Researcher: A leucine in one of the target's helices lies at the centre of this site, with the starting nanobody's loops gathered around it. The target is subunit E of a bacterial V-type proton ATPase.

Target sequence: MPQGDAGDFSQAVLEEAKQQAEEIVTLARREAERILDGAREELNEAYRAEQQHAATQKAKTRYRQIVAAAELEAQKQRLLTQERLITKVLDQVQDRLLQVRETPQYPDLLLSLIREGVENVEGDQFEIIVDQADRDLITEALLTKLSTDTGATLTLSDNSQSGITGVIIQRADGRVRYDNSLQGILHRQKDRIRLLIAQELFEESEEH

Starting nanobody: EVQLVESGGGLVQAGGSLRLSCVASGIDIRNSWLAWYRQPPGNERDWVATIVNDHTWYADSVKGRFTVSRDNAKNTLYLQMNSLEPEDTATYYCWDYFEKIWGQGTLVTVSS

Predicted starting complex, target first:
């Protein structure tokens, strides 16, 4: 009977234990990979959902920007229309200023404009400048009366200024000039008059 | 003192004529801007006519029927009223633009 099998049995037991250990490790690795694959799939689904949400937020932001721009453009067009209407009213006012001399109020207005100009300009010798159309209203008698009342010397200038309704007061030395025509007054008060026109045309001013 | 005294008012039939006078004192009418106004019964004063130098202005309601004039030697302003209508019934006043004074007025009554 051969005697040599003891080393063979010891080696066989060791090889079987190694094989079982490799199987356990292989099964554990497969289970671990299955768990990781499941976790990766869940993370990929969450990542796709987050990207979908981000795209929706960009679209909402874009929509708000388009609406805000349209609202600003609509407001701009409204303001431009208001400006055009105010300017049109001002142009009609300017055209009508030349016609004021044909009204019954003009003689009294002209006297008031002369007195105001003389009272508000430093000096005691003045020239009165008017449109050619008004020269015949500025009589020597008027000048004498106004000179007496104001304590100043008033003369009618040989120079006329076309396109004015009212008077320009100039000190005789030529150094001070006060434009008290309606056109001059309109020009100096243009911003205030534009505001009043806007209030009358566009703002409600009802009293309760 | 400066004073304006109107006269020449009265009762007149429609289609008739009347001449009003305004005598000035304390001023030379050549040196003033003068107007006629009228106040119908129960109403405000309405402008009628203005004279400045040789320039005259008239209310539309009287244009062609009324004429304003003056006599510098008599220091008197006139209003010649022709083709009078019942609507012309009023107290008529002189007005001086410089002194800002009225006369006492003269009543004109136009019967239908």
């Amino acid at each position: 009977m051969p005697q040599g099998d003891a080393g063979d049995f010891s080696q066989a037991v060791l090889e079987e234990a190694k094989q079982q250990a490799e199987e356990i490790v292989t099964l554990a690795r497969r289970e671990a990979e299955r768990i990781l694959d499941g976790a990766r799939e869940e993370l990929n689904e969450a990542y796709r959902a987050e990207q979908q949400h981000a795209a929706t937020q960009k679209a909402k932001t874009r929509y708000r920007q388009i609406v805000a721009a349209a609202e600003l453009e609509a407001q701009k067009q409204r303001l431009l229309t208001q400006e055009r209407l105010i300017t049109k009213v001002l142009d009609q006012v300017q055209d009508r200023l030349l016609q004021v001399r044909e009204t019954p109020q003009y003689p009294d207005l002209l006297l008031s404009l002369i007195r105001e100009g003389v009272e508000n300009v430093e000096g005691d010798q003045f020239e009165i400048i008017v449109d050619q159309a008004d020269r015949d209203l500025i009589t020597e008698a008027l000048l004498t009366k106004l000179s007496t009342d104001t304590g100043a010397t008033l003369t009618l200038s040989d120079n006329s200024q076309s396109g004015i309704t009212g008077v320009i007061i100039q000190r005789a030395d030529g150094r001070v000039r006060y434009d008290n025509s309606l056109q001059g007054i309109l020009h100096r008060q243009k911003d205030r008059i534009r505001l009043l026109i806007a209030q009358e045309l566009f703002e409600e001013s009802e009293e309760h | 003192e400066v004073q304006l005294v109107e006269s020449g008012g009265g009762l007149v039939q429609a289609g008739g004529s009347l001449r009003l006078s305004c005598v000035a004192s304390g001023i030379d009418i050549r040196n003033s801007w003068l107007a006629w106004y009228r106040q119908p019964p129960g109403n405000e004063r309405d402008w009628v006519a203005t004279i400045v130098n040789d320039h005259t202005w008239y209310a539309d309601s009287v244009k062609g029927r009324f004429t304003v004039s003056r006599d510098n030697a008599k220091n008197t302003l006139y209003l010649q009223m022709n083709s009078l209508e019942p609507e012309d019934t009023a107290t008529y006043y002189c007005w001086d633009y410089f002194e800002k004074i009225w006369g006492q007025g003269t009543l004109v009554t136009v019967s239908s």

Modeller: That leucine is L137, numbering sequentially along each chain rather than by an antibody scheme. The nanobody's W33, in CDR1, hydrogen-bonds to its backbone and rests against the target's P107, L110, L111, L137 and L142. All structures here are computed, so every effect on binding is a prediction, not a measurement.

Researcher: Take the nanobody substitution F98->I, in CDR3. Is it beneficial, detrimental or neutral?

Modeller: Beneficial, by prediction. F98 lies against the target's L142 and K145. Isoleucine keeps those contacts and adds A141, while the nanobody's N31 gains contact with T139. A compact, branched side chain may fit this helix surface better than a flat ring. This variant becomes the parent sequence, the best so far, on which the next is built.

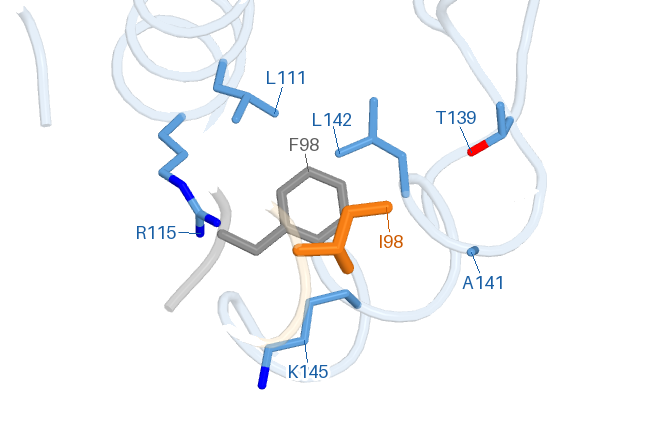
F98->I beside the target's A141, L142 and K145, with the old side chain gray, the new one orange and target residues blue. Here and below, any dashes link polar atoms that lie close in one sampled model; a bond that most other predictions lack is treated as absent in the text.

Researcher: Which way does binding move with H55->Y and W57->D, both in CDR2?

Modeller: Sharply downward in the prediction, with no reliable pose. In the parent sequence both residues touch the target's L137, and W57 also covers E102 and P107 and hydrogen-bonds to the R101 backbone. Aspartate would remove that broad cover and put negative charge near E102, though the tyrosine may share the blame.

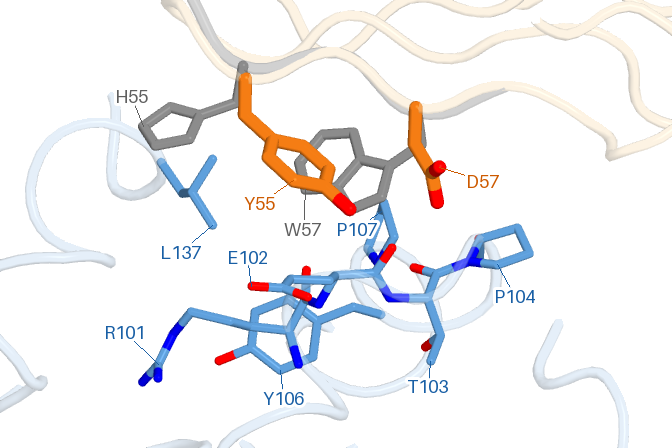
W57->D and H55->Y overlaid on the earlier design's pose, near the target's R101, E102, P107 and L137.

Researcher: True or false: T50->R, W57->F, Y97->G and E99->D together would favor binding.

Modeller: False; they are expected to disfavor it heavily, and no convincing complex forms. Phenylalanine lacks W57's hydrogen-bonding nitrogen, and glycine removes the CDR3 ring that meets the target's D108. T50, in CDR2, and E99, in CDR3, only graze P107 and K145 respectively. No single substitution can be held responsible.

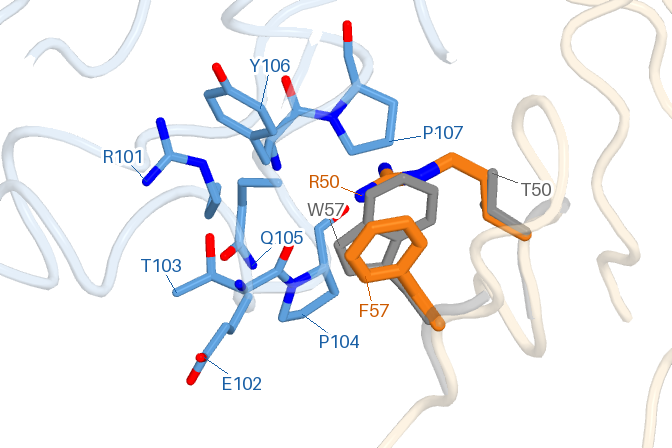
W57->F and T50->R overlaid on the earlier design's pose, near the target's R101, E102, P104 and P107.

Researcher: Is the variant with H55->F and I98->W an improvement?

Modeller: No, a predicted regression. F55 touches the target's D136 as well as L137, W98 keeps isoleucine's partners, and Y97 gains a hydrogen bond to the P104 backbone. But the nanobody's W33 loses its hydrogen bond to L137, and N31 loses both its packing and its backbone hydrogen bond with T139. The larger rings may be nudging CDR1 out of place.

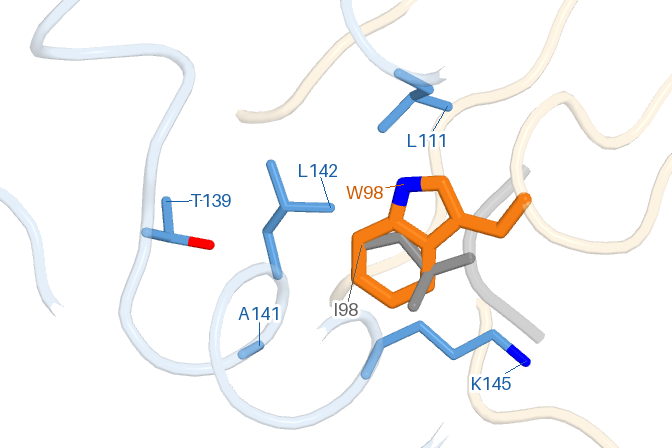
I98->W beside the target's A141, L142 and K145.

Researcher: How would you label T50->M, N53->H, H55->I and I98->Q together?

Modeller: Strongly detrimental in the model, which cannot place this variant with confidence. It alters the CDR2 residues facing the target's P107, D136 and L137, including N53, which hydrogen-bonds to the D136 backbone. It also offers polar glutamine to the nonpolar A141 and L142. Any of these could contribute.

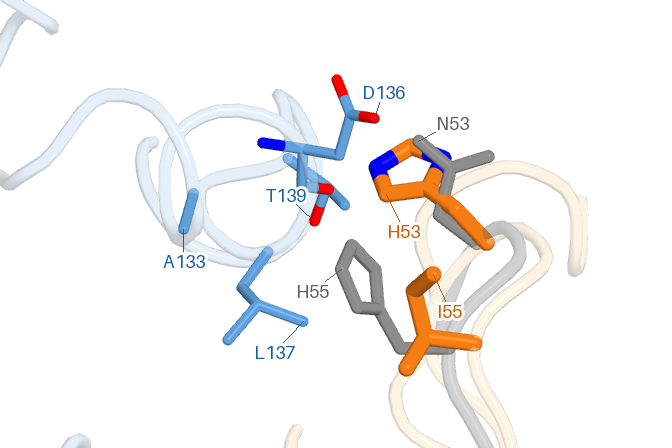
H55->I and N53->H overlaid on the earlier design's pose, near the target's A133, D136 and L137.

Researcher: Where does binding go with T50->S and N53->S?

Modeller: Nowhere; predicted binding stays about flat. S50 gives up a marginal contact with the target's P107, and S53 still touches D136 but loses the hydrogen bond to its backbone. Neither lost interaction seems essential, and the parent sequence stands.

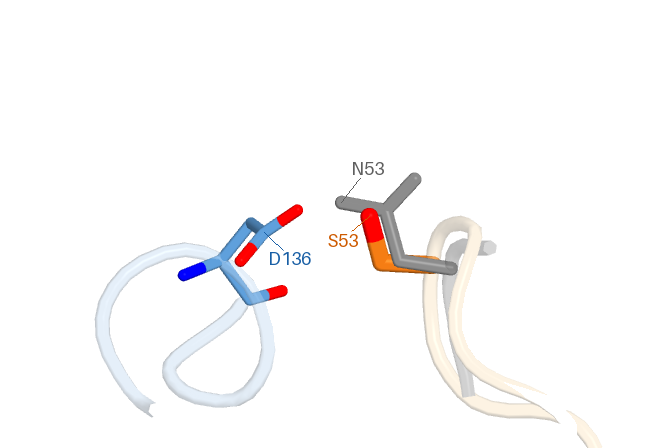
N53->S beside the target's D136.

Researcher: Would it be true to say that N31->S, W33->R, N53->S and I98->L favor binding?

Modeller: False; binding is predicted to suffer greatly, and no dependable pose remains. I suspect W33->R, which puts a charge where tryptophan lay among the target's leucines and P107. Serine at 53 was tolerated earlier, but this variant does not separate the substitutions.

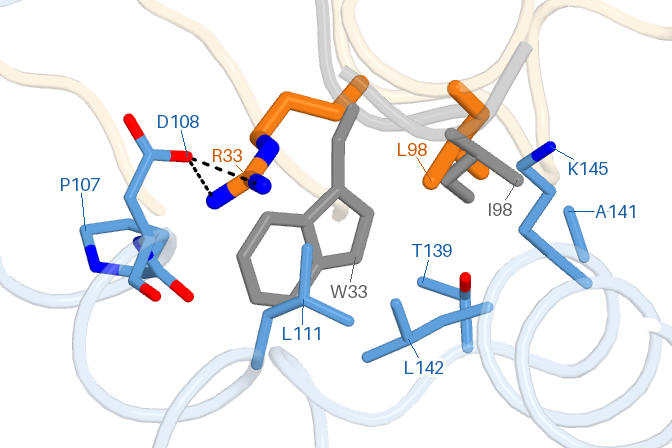
W33->R and I98->L near the target's P107, L111, A141 and L142.

Researcher: Do N31->S and Y97->F improve on the parent sequence?

Modeller: No, the computed result is a step back. S31 retains the backbone hydrogen bond to the target's T139 and the contact with A141, but no longer packs against T139. F97 still meets D108, now without a hydroxyl to offer that acidic neighbor. Either loss might matter.

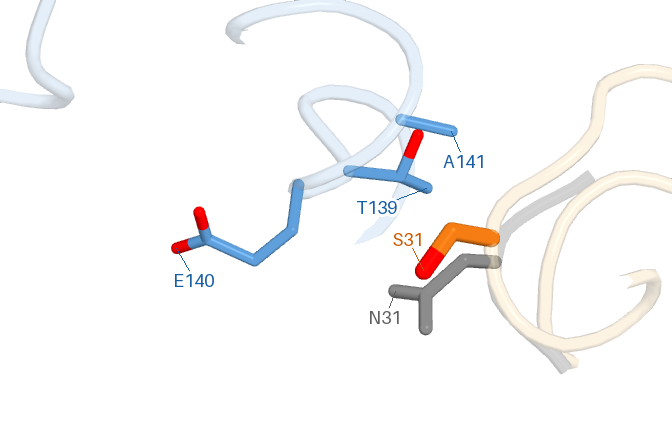
N31->S beside the target's T139, E140 and A141.

Researcher: What label fits N31->D, W57->F, Y97->R and E99->A?

Modeller: Severely detrimental, as modelled, with no trustworthy pose. The substitutions affect the contacts with the target's T139, P107, D108 and K145 all at once. W57 has been replaced in two earlier variants that also lost their pose, which suggests its large ring matters, though it never changes alone.

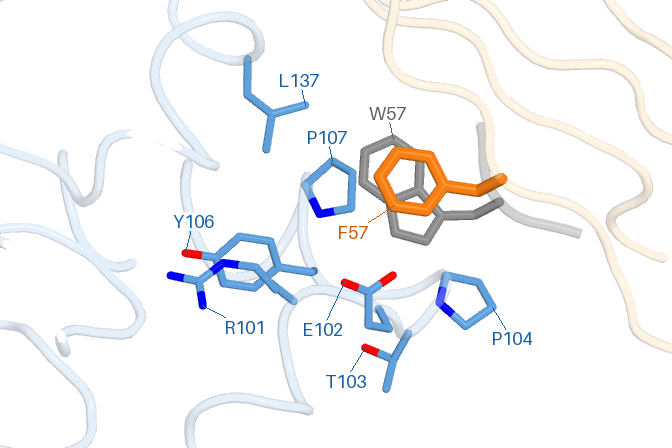
W57->F near the target's R101, E102, P107 and L137.

Researcher: In which direction does T50->Y alone move binding?

Modeller: Downward, the model predicts. Tyrosine makes fuller contact with the target's P107, and Y97 picks up L111. However, the nanobody's W33 loses L110 and N31 loses A141. Since serine was tolerated at 50, I infer that a bulky ring here disturbs the fit of CDR1.

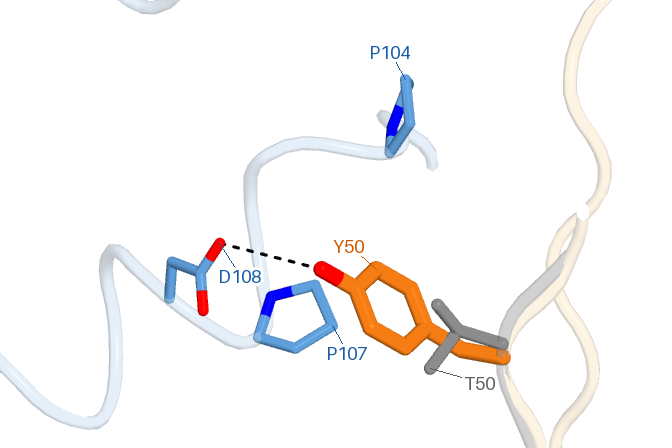
T50->Y beside the target's P104, P107 and D108.

Researcher: True or false: N31->D with N53->R would favor binding.

Modeller: True, according to the prediction. D31 keeps asparagine's contacts with the target's T139 and A141. R53 preserves the hydrogen bond to the D136 backbone and extends to T139. Positive charge may suit the neighborhood of D136 and E140, but no salt bridge appears, and the credit cannot be divided. Both substitutions enter the parent sequence.

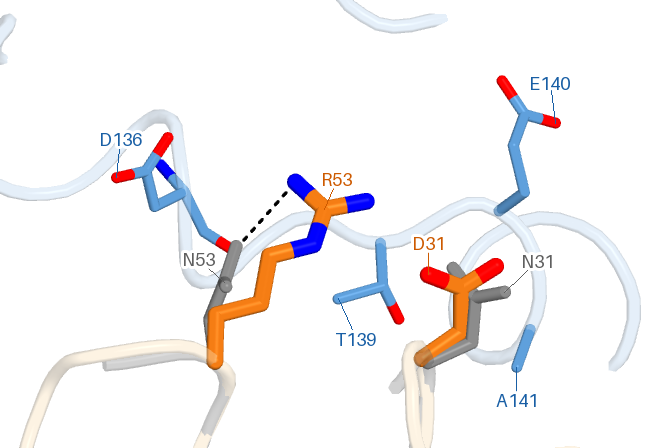
N31->D and N53->R beside the target's D136, T139, E140 and A141.

Researcher: Does combining H55->R, Y97->K, I98->L and K100->R bring an improvement?

Modeller: Yes, a predicted improvement. R55 keeps histidine's contact with the target's L137, and adds a salt bridge to D136 and a hydrogen bond to the A133 backbone. K97 trades tyrosine's packing on P107, D108 and L111 for a salt bridge to D108. L98 retains A141 and L142 and exchanges K145 for L111, and the backbones of both K97 and L98 hydrogen-bond to R115.

R100, in CDR3, remains a like charge near R115, and W57 loses its hydrogen bond to R101. Pairing the target's aspartates with positive side chains plausibly outweighs those drawbacks, although the gain belongs to the whole set. All four are carried forward.

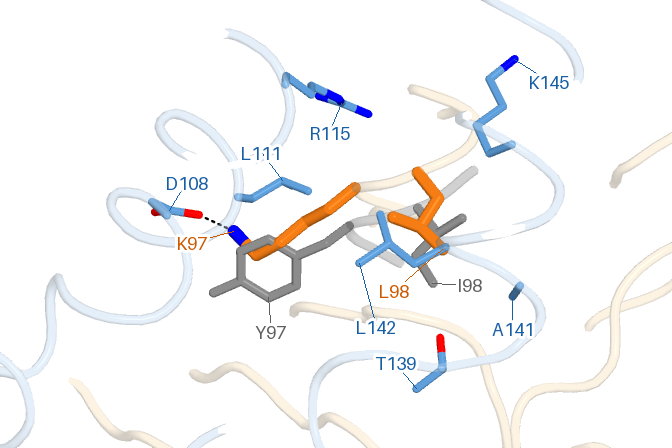
I98->L and Y97->K beside the target's D108, L111, R115, A141 and L142.

Researcher: Is W33->M with R53->Q beneficial, detrimental or neutral?

Modeller: Detrimental, in the prediction. Methionine reaches the target's P107 and L111 but loses L110, L137, L142 and the backbone hydrogen bond. Q53 keeps T139 but drops its bond to D136. Elsewhere W57 leaves L137, T50 leaves P107 and L98 loses its bond to R115. New contacts, including a salt bridge from R55 to D134, apparently fail to compensate. The poorly filled hydrophobic patch is the likelier cause, since position 53 lost its hydrogen bond earlier without evident cost.

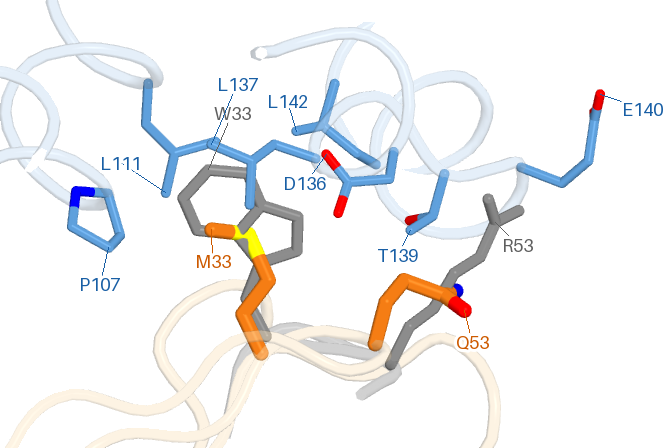
W33->M and R53->Q near the target's P107, L111, D136, L137 and L142.

Researcher: And which way does binding move with R53->N alone?

Modeller: It is expected to stay roughly level. Asparagine keeps the hydrogen bond to the target's D136 backbone and gives up the contact with T139. Arginine's extra reach and charge seem to add little in this setting. The parent sequence keeps R53.

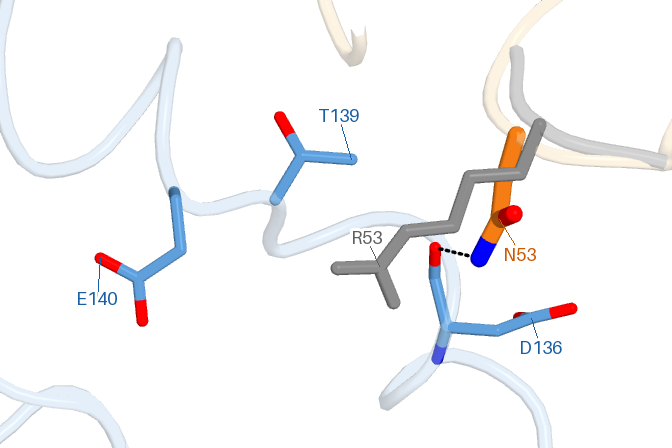
R53->N beside the target's D136, T139 and E140.

Researcher: True or false: R55->L would favor binding.

Modeller: False; predicted binding falls steeply, and the pose becomes unreliable. Leucine might touch the target's L137, but it can form neither arginine's salt bridge to D136 nor a side-chain hydrogen bond to A133. Those losses probably matter, yet histidine and phenylalanine held a pose in earlier sequences without them, so the contacts do not fully explain the size of the drop.

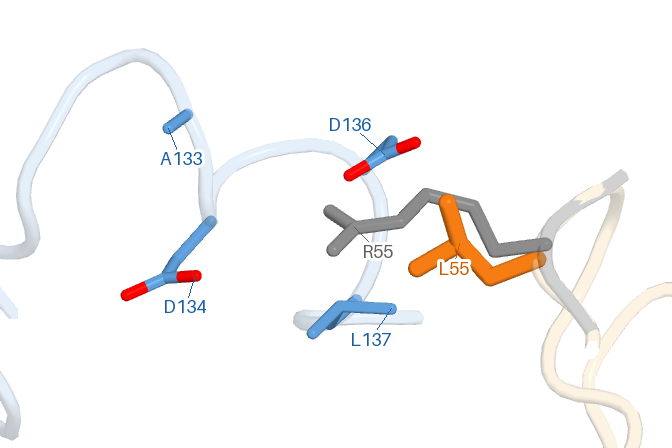
R55->L overlaid on the earlier design's pose, near the target's A133, D134, D136 and L137.

Researcher: Which design comes out best overall?

Modeller: The one carrying N31->D, N53->R, H55->R, Y97->K, F98->L and K100->R relative to the start. It is predicted to bind far better than the starting nanobody, with a confidently modelled interface that also pairs its E99 with the target's K145.

Final sequence: EVQLVESGGGLVQAGGSLRLSCVASGIDIRDSWLAWYRQPPGNERDWVATIVRDRTWYADSVKGRFTVSRDNAKNTLYLQMNSLEPEDTATYYCWDKLERIWGQGTLVTVSS

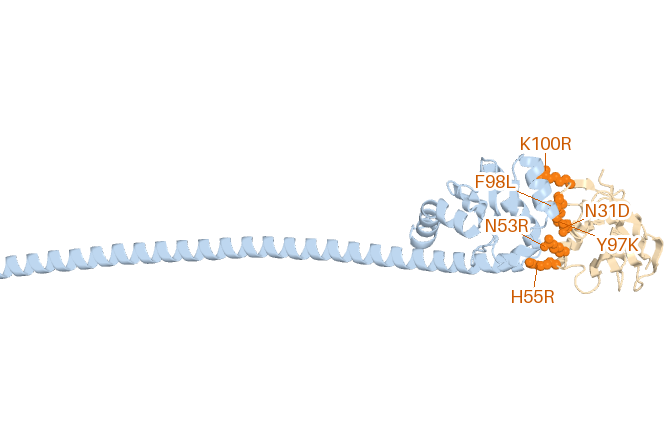
The whole final complex, with the target pale blue, the nanobody pale orange and side chains that differ from the start as orange spheres.

Researcher: So what does this target want from a binder?

Modeller: The predictions favor a hydrophobic centre with complementary charges around it. They favor tryptophan at nanobody position 33, against the target's P107, L110, L111, L137 and L142, and probably at 57, over P107 and L137. Position 98 suits isoleucine or leucine against A141 and L142.

At the rim, arginine at 55, facing D136, has the clearest support, while lysine at 97, facing D108, is supported only as part of a set. Aspartate or asparagine at 31 holds T139, and position 53 accepts several polar side chains. The predictions argue against a bulky ring at 50, aromatic bulk at 98, leucine at 55 and giving up either tryptophan. Added contacts tend not to pay when they loosen W33's fit.